# Design review: a minibinder against Avd

The target is the diversity-generating retroelement protein Avd from Synechococcales.

Target sequence: MPILEATLELIRWFIPILHRLPRQHRFGLGDRLITNLYELMEQLALARFQREKLPILEPLAGRLHLIQLQTRLLHEFSLIDLRRYEHASRLIATIGRQHSGWLAQQRRPAAVPCPQP

Starting minibinder and first template: MKKKREEMRKFIRKFAKLIFEIIKDDDEEADRRIERFVERIEKNNPEVAEDARELIEEVKEEVRKRKR

In silico complex, binder last:
């Protein structure tokens, strides 16, 4: 499942960065961000088992937005440099596109082929 | 159908191992995350809950052996 693999990649990338934060940010912003990432991963895994996926998938849009905001805060507090911020943002955007596609697939009342470039 | 169930079992095992790998320095937090995941599976998918619980317990035992 590509979205789960992308989420796992983001978490693996974030863990050492968050562990190295100064204490005042590690147990505040860092802990909140990693908790949101774990919740995202757990909810995506649960959606694989659910027959009705929309109740799980729909709230994840807000969680992804919060993860992006928290990542931006890491950059604004000078805790990650621009290169790391841009990398994280690209990974989050990839997950976001896959999540939006999954939502659209689940919301179709009938099977309508979507042309792909 | 047995192929889909087997694929689900593979994902559950991979997920549990990854949680313990990611949270390797705090087994209690890893246990809490795994237990919450099991509870959510049971609530939302009672037909696969027994498989998920068995696999997660197997991973917990595997991790405990590695620390000894």
């Amino acid at each position: 499942m590509p979205i789960l693999e992308a989420t796992l990649e983001l978490i693996r990338w974030f863990i050492p960065i968050l562990h190295r934060l100064p204490r005042q940010h590690r147990f505040g912003l860092g802990d909140r961000l990693i908790t949101n990432l774990y919740e995202l991963m757990e909810q995506l895994a649960l959606a694989r088992f659910q027959r009705e996926k929309l109740p799980i998938l729909e709230p994840l849009a807000g969680r992804l937005h919060l993860i992006q905001l928290q990542t931006r805060l890491l950059h604004e507090f000078s805790l990650i440099d621009l290169r790391r911020y841009e990398h994280a943002s690209r990974l989050i955007a990839t997950i976001g596109r896959q999540h939006s596609g999954w939502l659209a697939q689940q919301r179709r009342p009938a099977a309508v082929p979507c042309p792909q470039p | 159908m047995k192929k889909k169930r087997e694929e689900m079992r593979k994902f559950i095992r991979k997920f549990a191992k990854l949680i313990f790998e990611i949270i390797k320095d705090d087994d209690e937090e890893a246990d809490r995350r795994i237990e919450r995941f099991v509870e959510r599976i049971e609530k939302n998918n009672p037909e696969v809950a027994e498989d998920a619980r068995e696999l997660i317990e197997e991973v917990k035992e595997e991790v405990r052996k590695r620390k000894r």

All structures and changes in binding described here are computed, not measured.

## p.Ile22Ala

Binder Ile22, in helix 1, rests against target Ile11, Ile15 and Tyr38. Shortening it to alanine is predicted neither to help nor to hurt binding. Ala22 reaches only target Ile15, but new packing by binder Phe11 and Lys14 may compensate. The template stays.

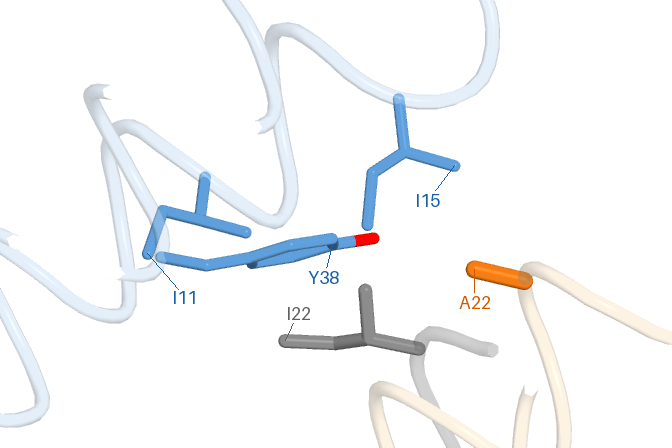
Substitution p.Ile22Ala, with the old side chain gray, the new one orange, and target Ile11, Ile15 and Tyr38 blue. Only one of the repeated predictions is pictured each time, with dashes for its possible hydrogen bonds; the text follows the consensus of the predictions, so the two can differ.

## p.Phe15Trp

Binder Phe15, in helix 1, lies against target Met41 and Glu42. The tryptophan variant is modelled as equivalent to the template and is not kept. Its larger ring also reaches target Leu8, Ile11 and Tyr38, a gain perhaps offset by binder Arg40 losing its salt bridge to target Glu42.

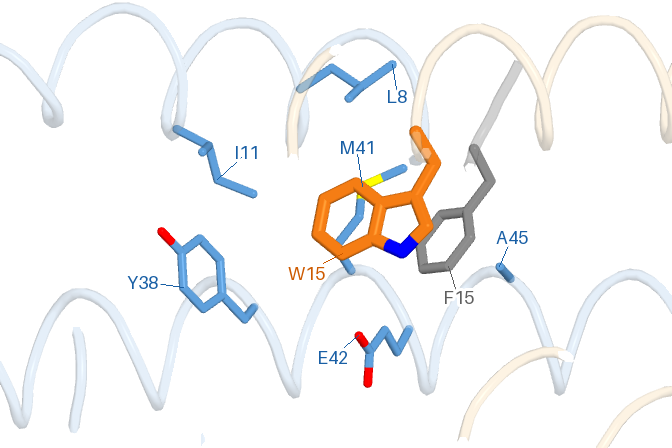
Substitution p.Phe15Trp among target Leu8, Ile11, Tyr38, Met41 and Glu42.

## p.Phe15Met and p.Glu21Asp

Binder Phe15 becomes methionine, while Glu21, which forms a salt bridge from helix 1 to target Arg12, becomes aspartate. So edited, the binder is expected to bind about as strongly. Met15 touches target Leu4, Met41 and Ala45, whereas Asp21 seems too short to hold the bridge. Their separate effects are unknown, and neither is kept.

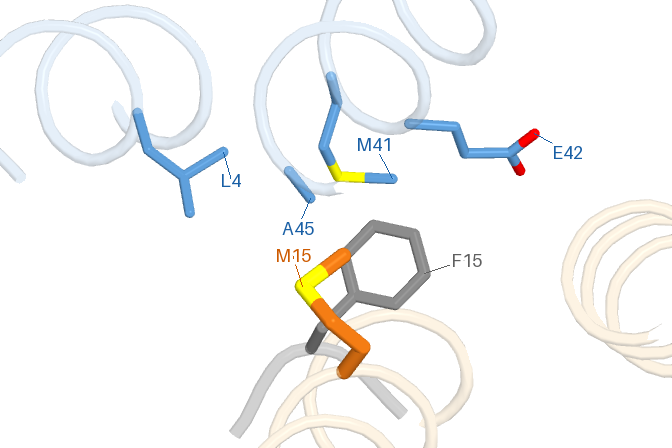
Substitution p.Phe15Met with target Leu4, Met41, Glu42 and Ala45.

## p.Leu18Met and p.Ile41Lys

Binder Leu18, in helix 1, contacts target Leu8 and Met41; binder Ile41, in helix 2, contacts target Leu46. With methionine and lysine in their places, predicted binding deteriorates, and the template stays. The variant cannot be placed reliably on the target. A charge beside leucine could be costly, but either substitution may be responsible.

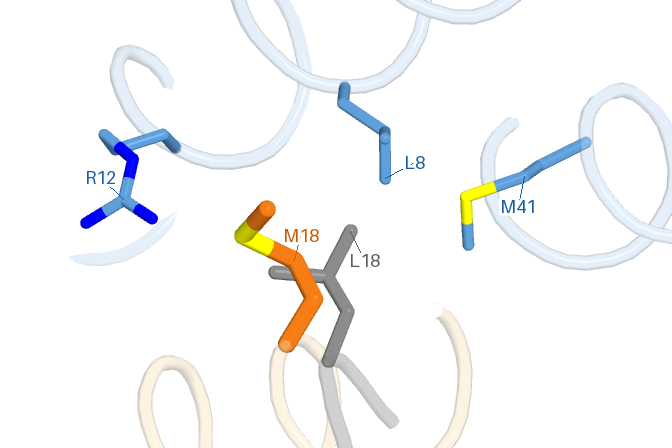
Substitution p.Leu18Met with target Leu8, Arg12 and Met41.

## p.Asn44Asp

Binder Asn44, ending helix 2, leans on target Gln50 and hydrogen-bonds to it. Aspartate here neither helps nor hurts computed binding. The hydrogen bond survives, probably because the side chains have similar reach, although binder Phe37 leaves target Leu46. Asparagine stays.

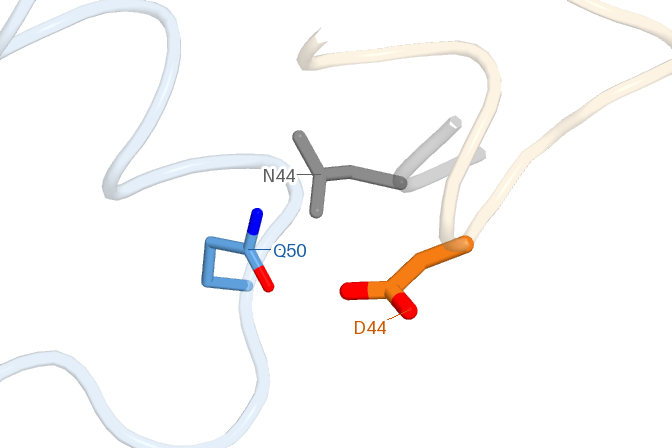
Substitution p.Asn44Asp beside target Gln50, with the old binder superimposed on the new pose.

## p.Ile19Phe

Binder Ile19, in helix 1, touches target Met41. The phenylalanine variant is predicted to match the template, which is retained. The ring meets the same methionine and finds no new partner, suggesting that the added bulk offers little. Binder Ile22 loses contact with target Tyr38.

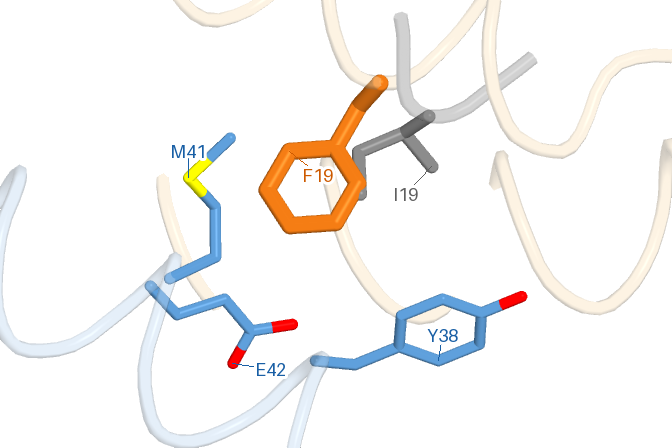
Substitution p.Ile19Phe with target Tyr38, Met41 and Glu42.

## p.Ile41Met

If binder Ile41, against target Leu46, becomes methionine, binding is expected to be about as strong. That contact persists, though binder Ile22 again leaves target Tyr38. The site apparently accepts another nonpolar shape, but the template is unchanged.

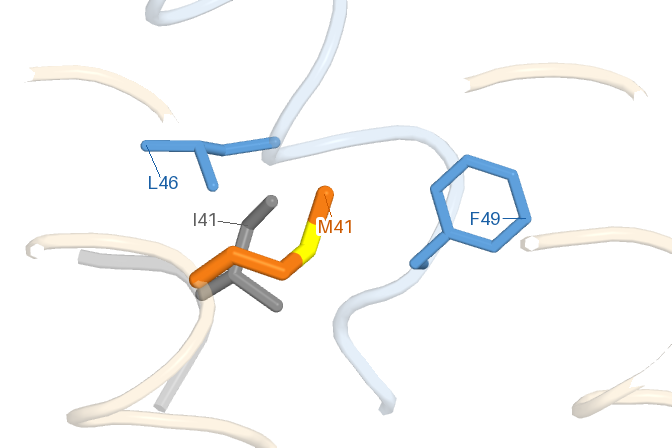
Substitution p.Ile41Met with target Leu46 and Phe49.

## p.Arg33Phe and p.Ile41Gln

Binder Arg33, in helix 2, lies along target Tyr38 and pairs with target Glu39. It becomes phenylalanine, while binder Ile41, beside target Leu46, becomes glutamine. Modelled binding deteriorates, and both are dropped. No trustworthy complex emerges, so removing a salt bridge and putting an amide on a nonpolar surface are only possible causes.

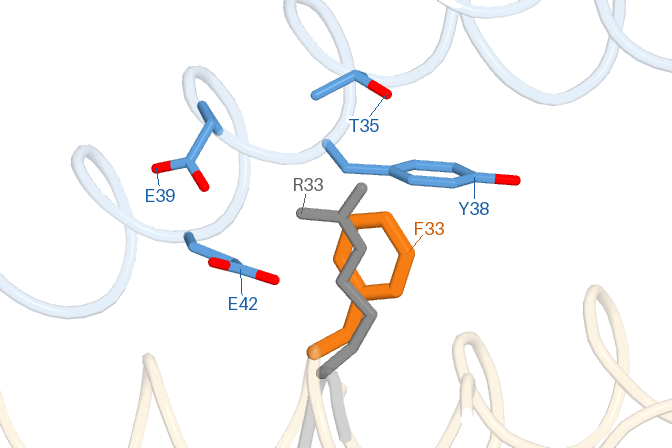
Substitution p.Arg33Phe, superimposed on the template's pose, with target Thr35, Tyr38, Glu39 and Glu42.

## p.Ile23Asn and p.Ile41Leu

Binder Ile23, a loop residue against target Tyr38, becomes asparagine, and binder Ile41, against target Leu46, becomes leucine. Together they help predicted binding, and this variant becomes the template.

Asn23 only grazes target Tyr38, while Leu41 preserves the nonpolar contact. Binder Phe11, Lys14 and Leu18 gain packing against target Met41, Leu8 and Arg12 respectively, although binder Ile22 leaves target Tyr38. Helix 1 may sit better overall, but neither substitution can be credited alone.

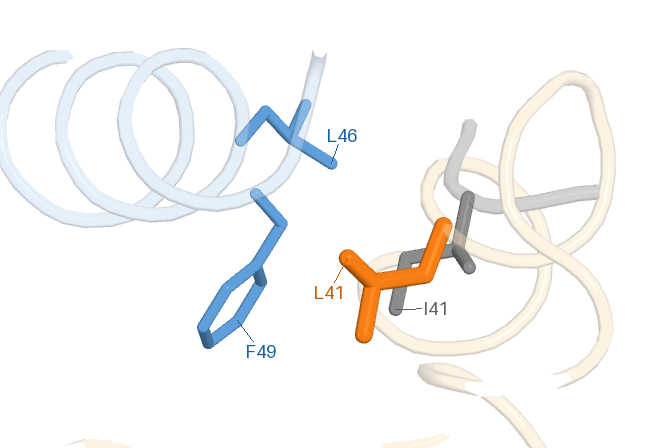
Substitution p.Ile41Leu with target Leu46 and Phe49.

## p.Asn44Glu

Binder Asn44, hydrogen-bonded to target Gln50, becomes glutamate. The variant is modelled as a weaker binder and is set aside. Glu44 still touches target Gln50 but loses the hydrogen bond, and salt bridges shift along binder helix 2. Since aspartate is tolerated on the starting template, length is a likelier problem than charge alone.

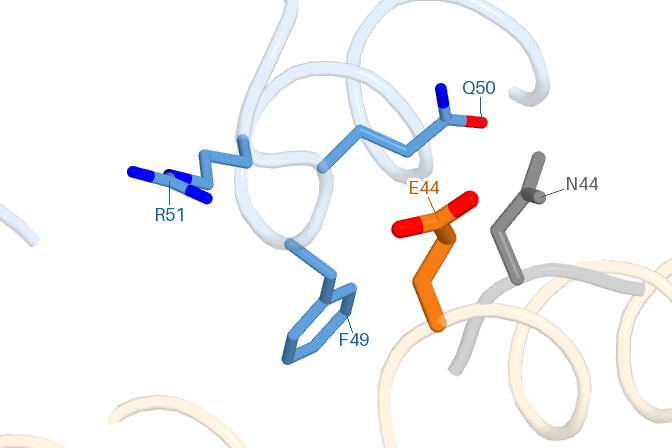
Substitution p.Asn44Glu with target Phe49, Gln50 and Arg51.

## p.Met8Ile

Binder Met8, in helix 1, rests on target Phe49. With isoleucine here, the binder is expected to bind less strongly, so methionine stays. Ile8 still meets the ring, as binder Asn45 now does, so the contacts do not explain the decline. A flexible, unbranched chain may simply fit better.

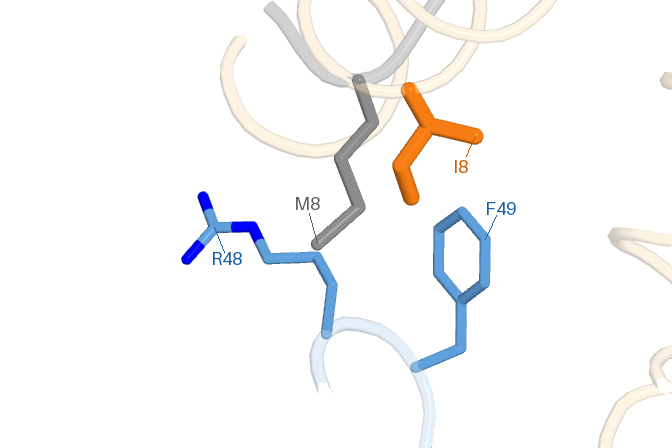
Substitution p.Met8Ile with target Arg48 and Phe49.

## p.Phe15Arg and p.Arg33Asp

Binder Phe15, against target Met41 and Glu42, becomes arginine, and binder Arg33, against target Tyr38, becomes aspartate. Computed binding deteriorates, leaving the template unchanged. The bound arrangement is too uncertain to interpret. Arginine may be costly to bury, and aspartate may be repelled by target Glu39 and Glu42, but neither is tested alone.

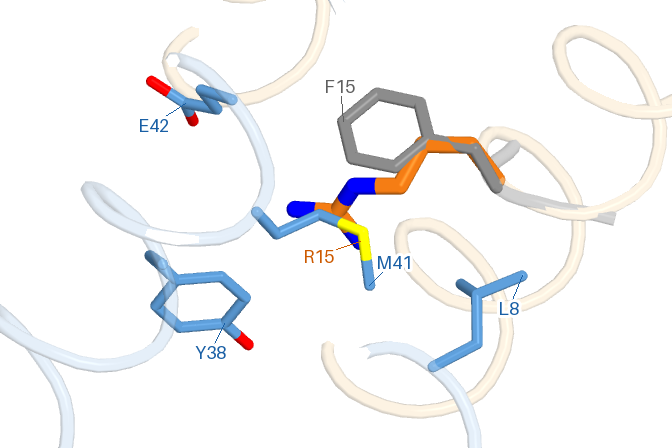
Substitution p.Phe15Arg, superimposed on the template's pose, with target Leu8, Tyr38, Met41 and Glu42.

## p.Phe15Tyr

Tyrosine adds a hydroxyl to the ring of binder Phe15, which lies against target Met41 and Glu42. This greatly helps predicted binding, and the variant becomes the template.

Tyr15 keeps that packing and hydrogen-bonds to target Glu42. Binder Asn23 also gains a hydrogen bond to target Tyr38, from which binder Ile19 draws back. Tyrosine probably succeeds by placing a donor near the carboxylate without giving up the ring's fit. Neither tryptophan nor methionine makes that bond on the starting template.

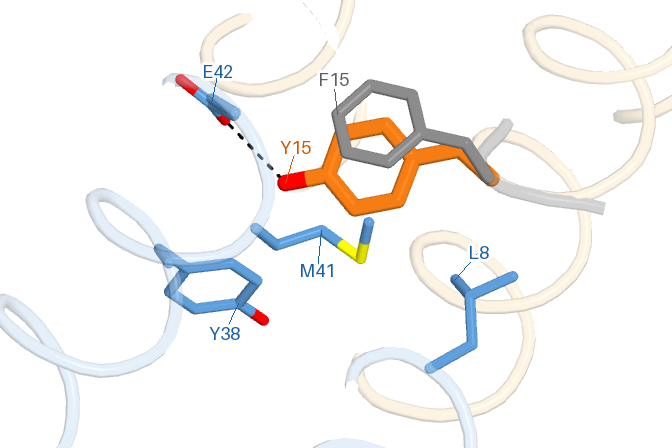
Substitution p.Phe15Tyr with target Leu8, Tyr38, Met41 and Glu42.

## p.Arg9Met

Binder Arg9, in helix 1, has no lasting contact with the target. The methionine variant is predicted to be an equivalent binder and is not adopted. Met9 finds no partner either, which probably explains the indifference. Elsewhere, binder Tyr15 gains contact with target Tyr38, and binder Leu41 loses target Phe49.

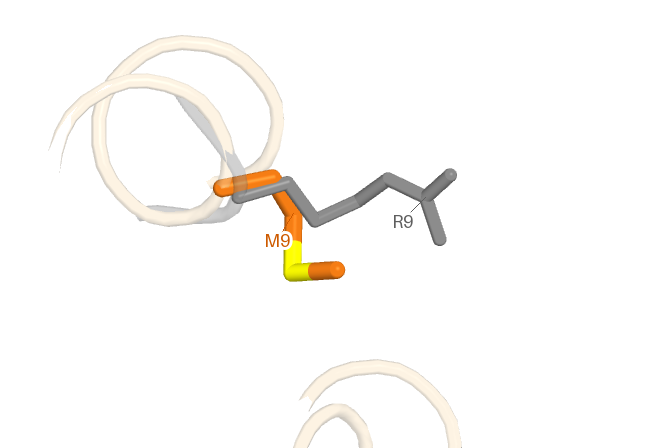
Substitution p.Arg9Met, with no target residue near enough to show.

## p.Met8Leu and p.Asn44Glu

Binder Met8, on target Phe49, becomes leucine, and binder Asn44, bonded to target Gln50, becomes glutamate. So edited, the binder is expected to bind far less strongly, and the template stays.

Both residues still touch their partners, but the hydrogen bond to target Gln50 disappears. So do those from binder Lys4 to the target Phe49 backbone and from binder Asn23 to target Tyr38. Binder Phe11 leaves target Phe49, and binder Lys4 approaches the like charges of target Arg48 and Lys53. This wider disturbance may explain why the loss exceeds that from p.Asn44Glu alone, though the templates differ.

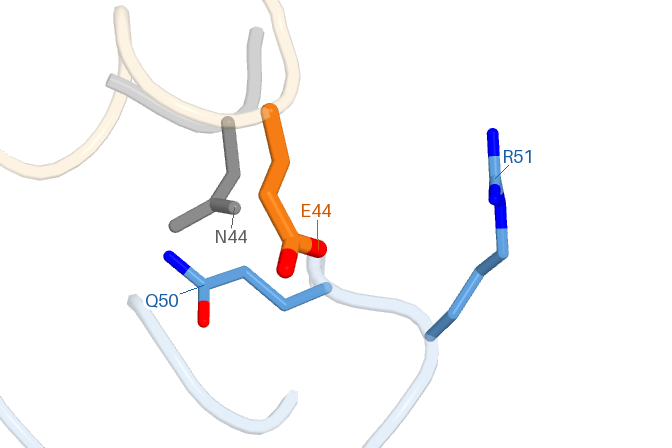
Substitution p.Asn44Glu with target Gln50 and Arg51.

## p.Ile19Leu

Binder Ile19 now only brushes target Tyr38. After its replacement by leucine, modelled binding deteriorates, so isoleucine stays. Leu19 settles against that tyrosine, which loses its hydrogen bond to binder Asn23. The new packing may displace a more useful polar contact, one absent from the template that tolerates phenylalanine here.

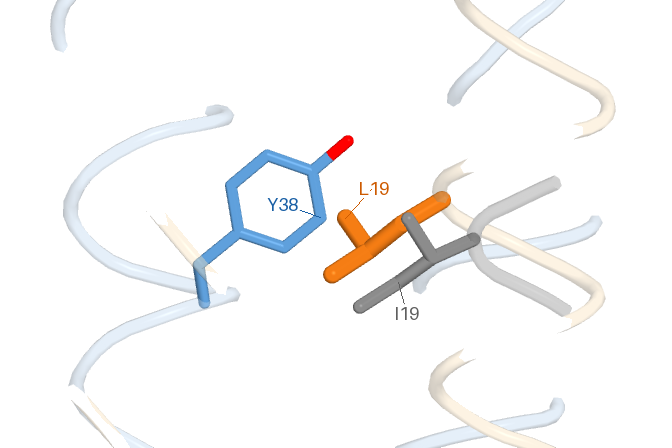
Substitution p.Ile19Leu beside target Tyr38.

## The design with p.Phe15Tyr, p.Ile23Asn and p.Ile41Leu

The best design overall carries these three substitutions. It is predicted to bind far better than the starting minibinder, with a confidently modelled interface.

Final sequence: MKKKREEMRKFIRKYAKLIFEINKDDDEEADRRIERFVERLEKNNPEVAEDARELIEEVKEEVRKRKR

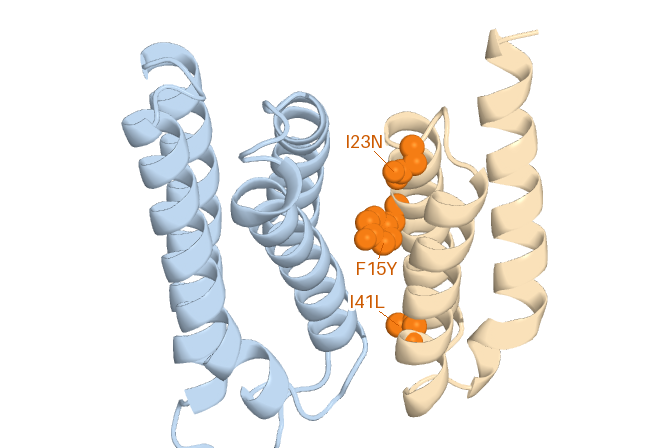
The final complex, with the target pale blue, the binder pale orange and the substituted side chains as orange spheres.

## What Avd wants from a binder

The predictions favor a nonpolar core against the target's helices. Binder Phe11, Leu18 and Ile22 cover a surface that includes target Leu4, Leu8, Ile11, Ile15 and Met41, while binder Met8, Phe37 and Leu41 cover target Ala45, Leu46 and Phe49. Around this core, binder Glu7, Lys14 and Glu21 pair with target Arg48, Glu5 and Arg12, and binder Arg40 with target Glu39 and Glu42, though no variant isolates their value.

The clearest preference is for tyrosine at binder position 15, combining ring packing with a hydrogen bond to target Glu42. The models also favor methionine at binder position 8, a nonpolar chain at 41, and short hydrogen-bonding side chains at 23 and 44, facing target Tyr38 and Gln50.

They disfavor isoleucine at binder position 8, glutamate at 44 and, alongside Asn23, leucine at 19. Paired substitutions argue more tentatively against arginine at 15, polar residues at 41 and replacing binder Arg33. Added bulk alone at 15 or 19 brings no predicted gain.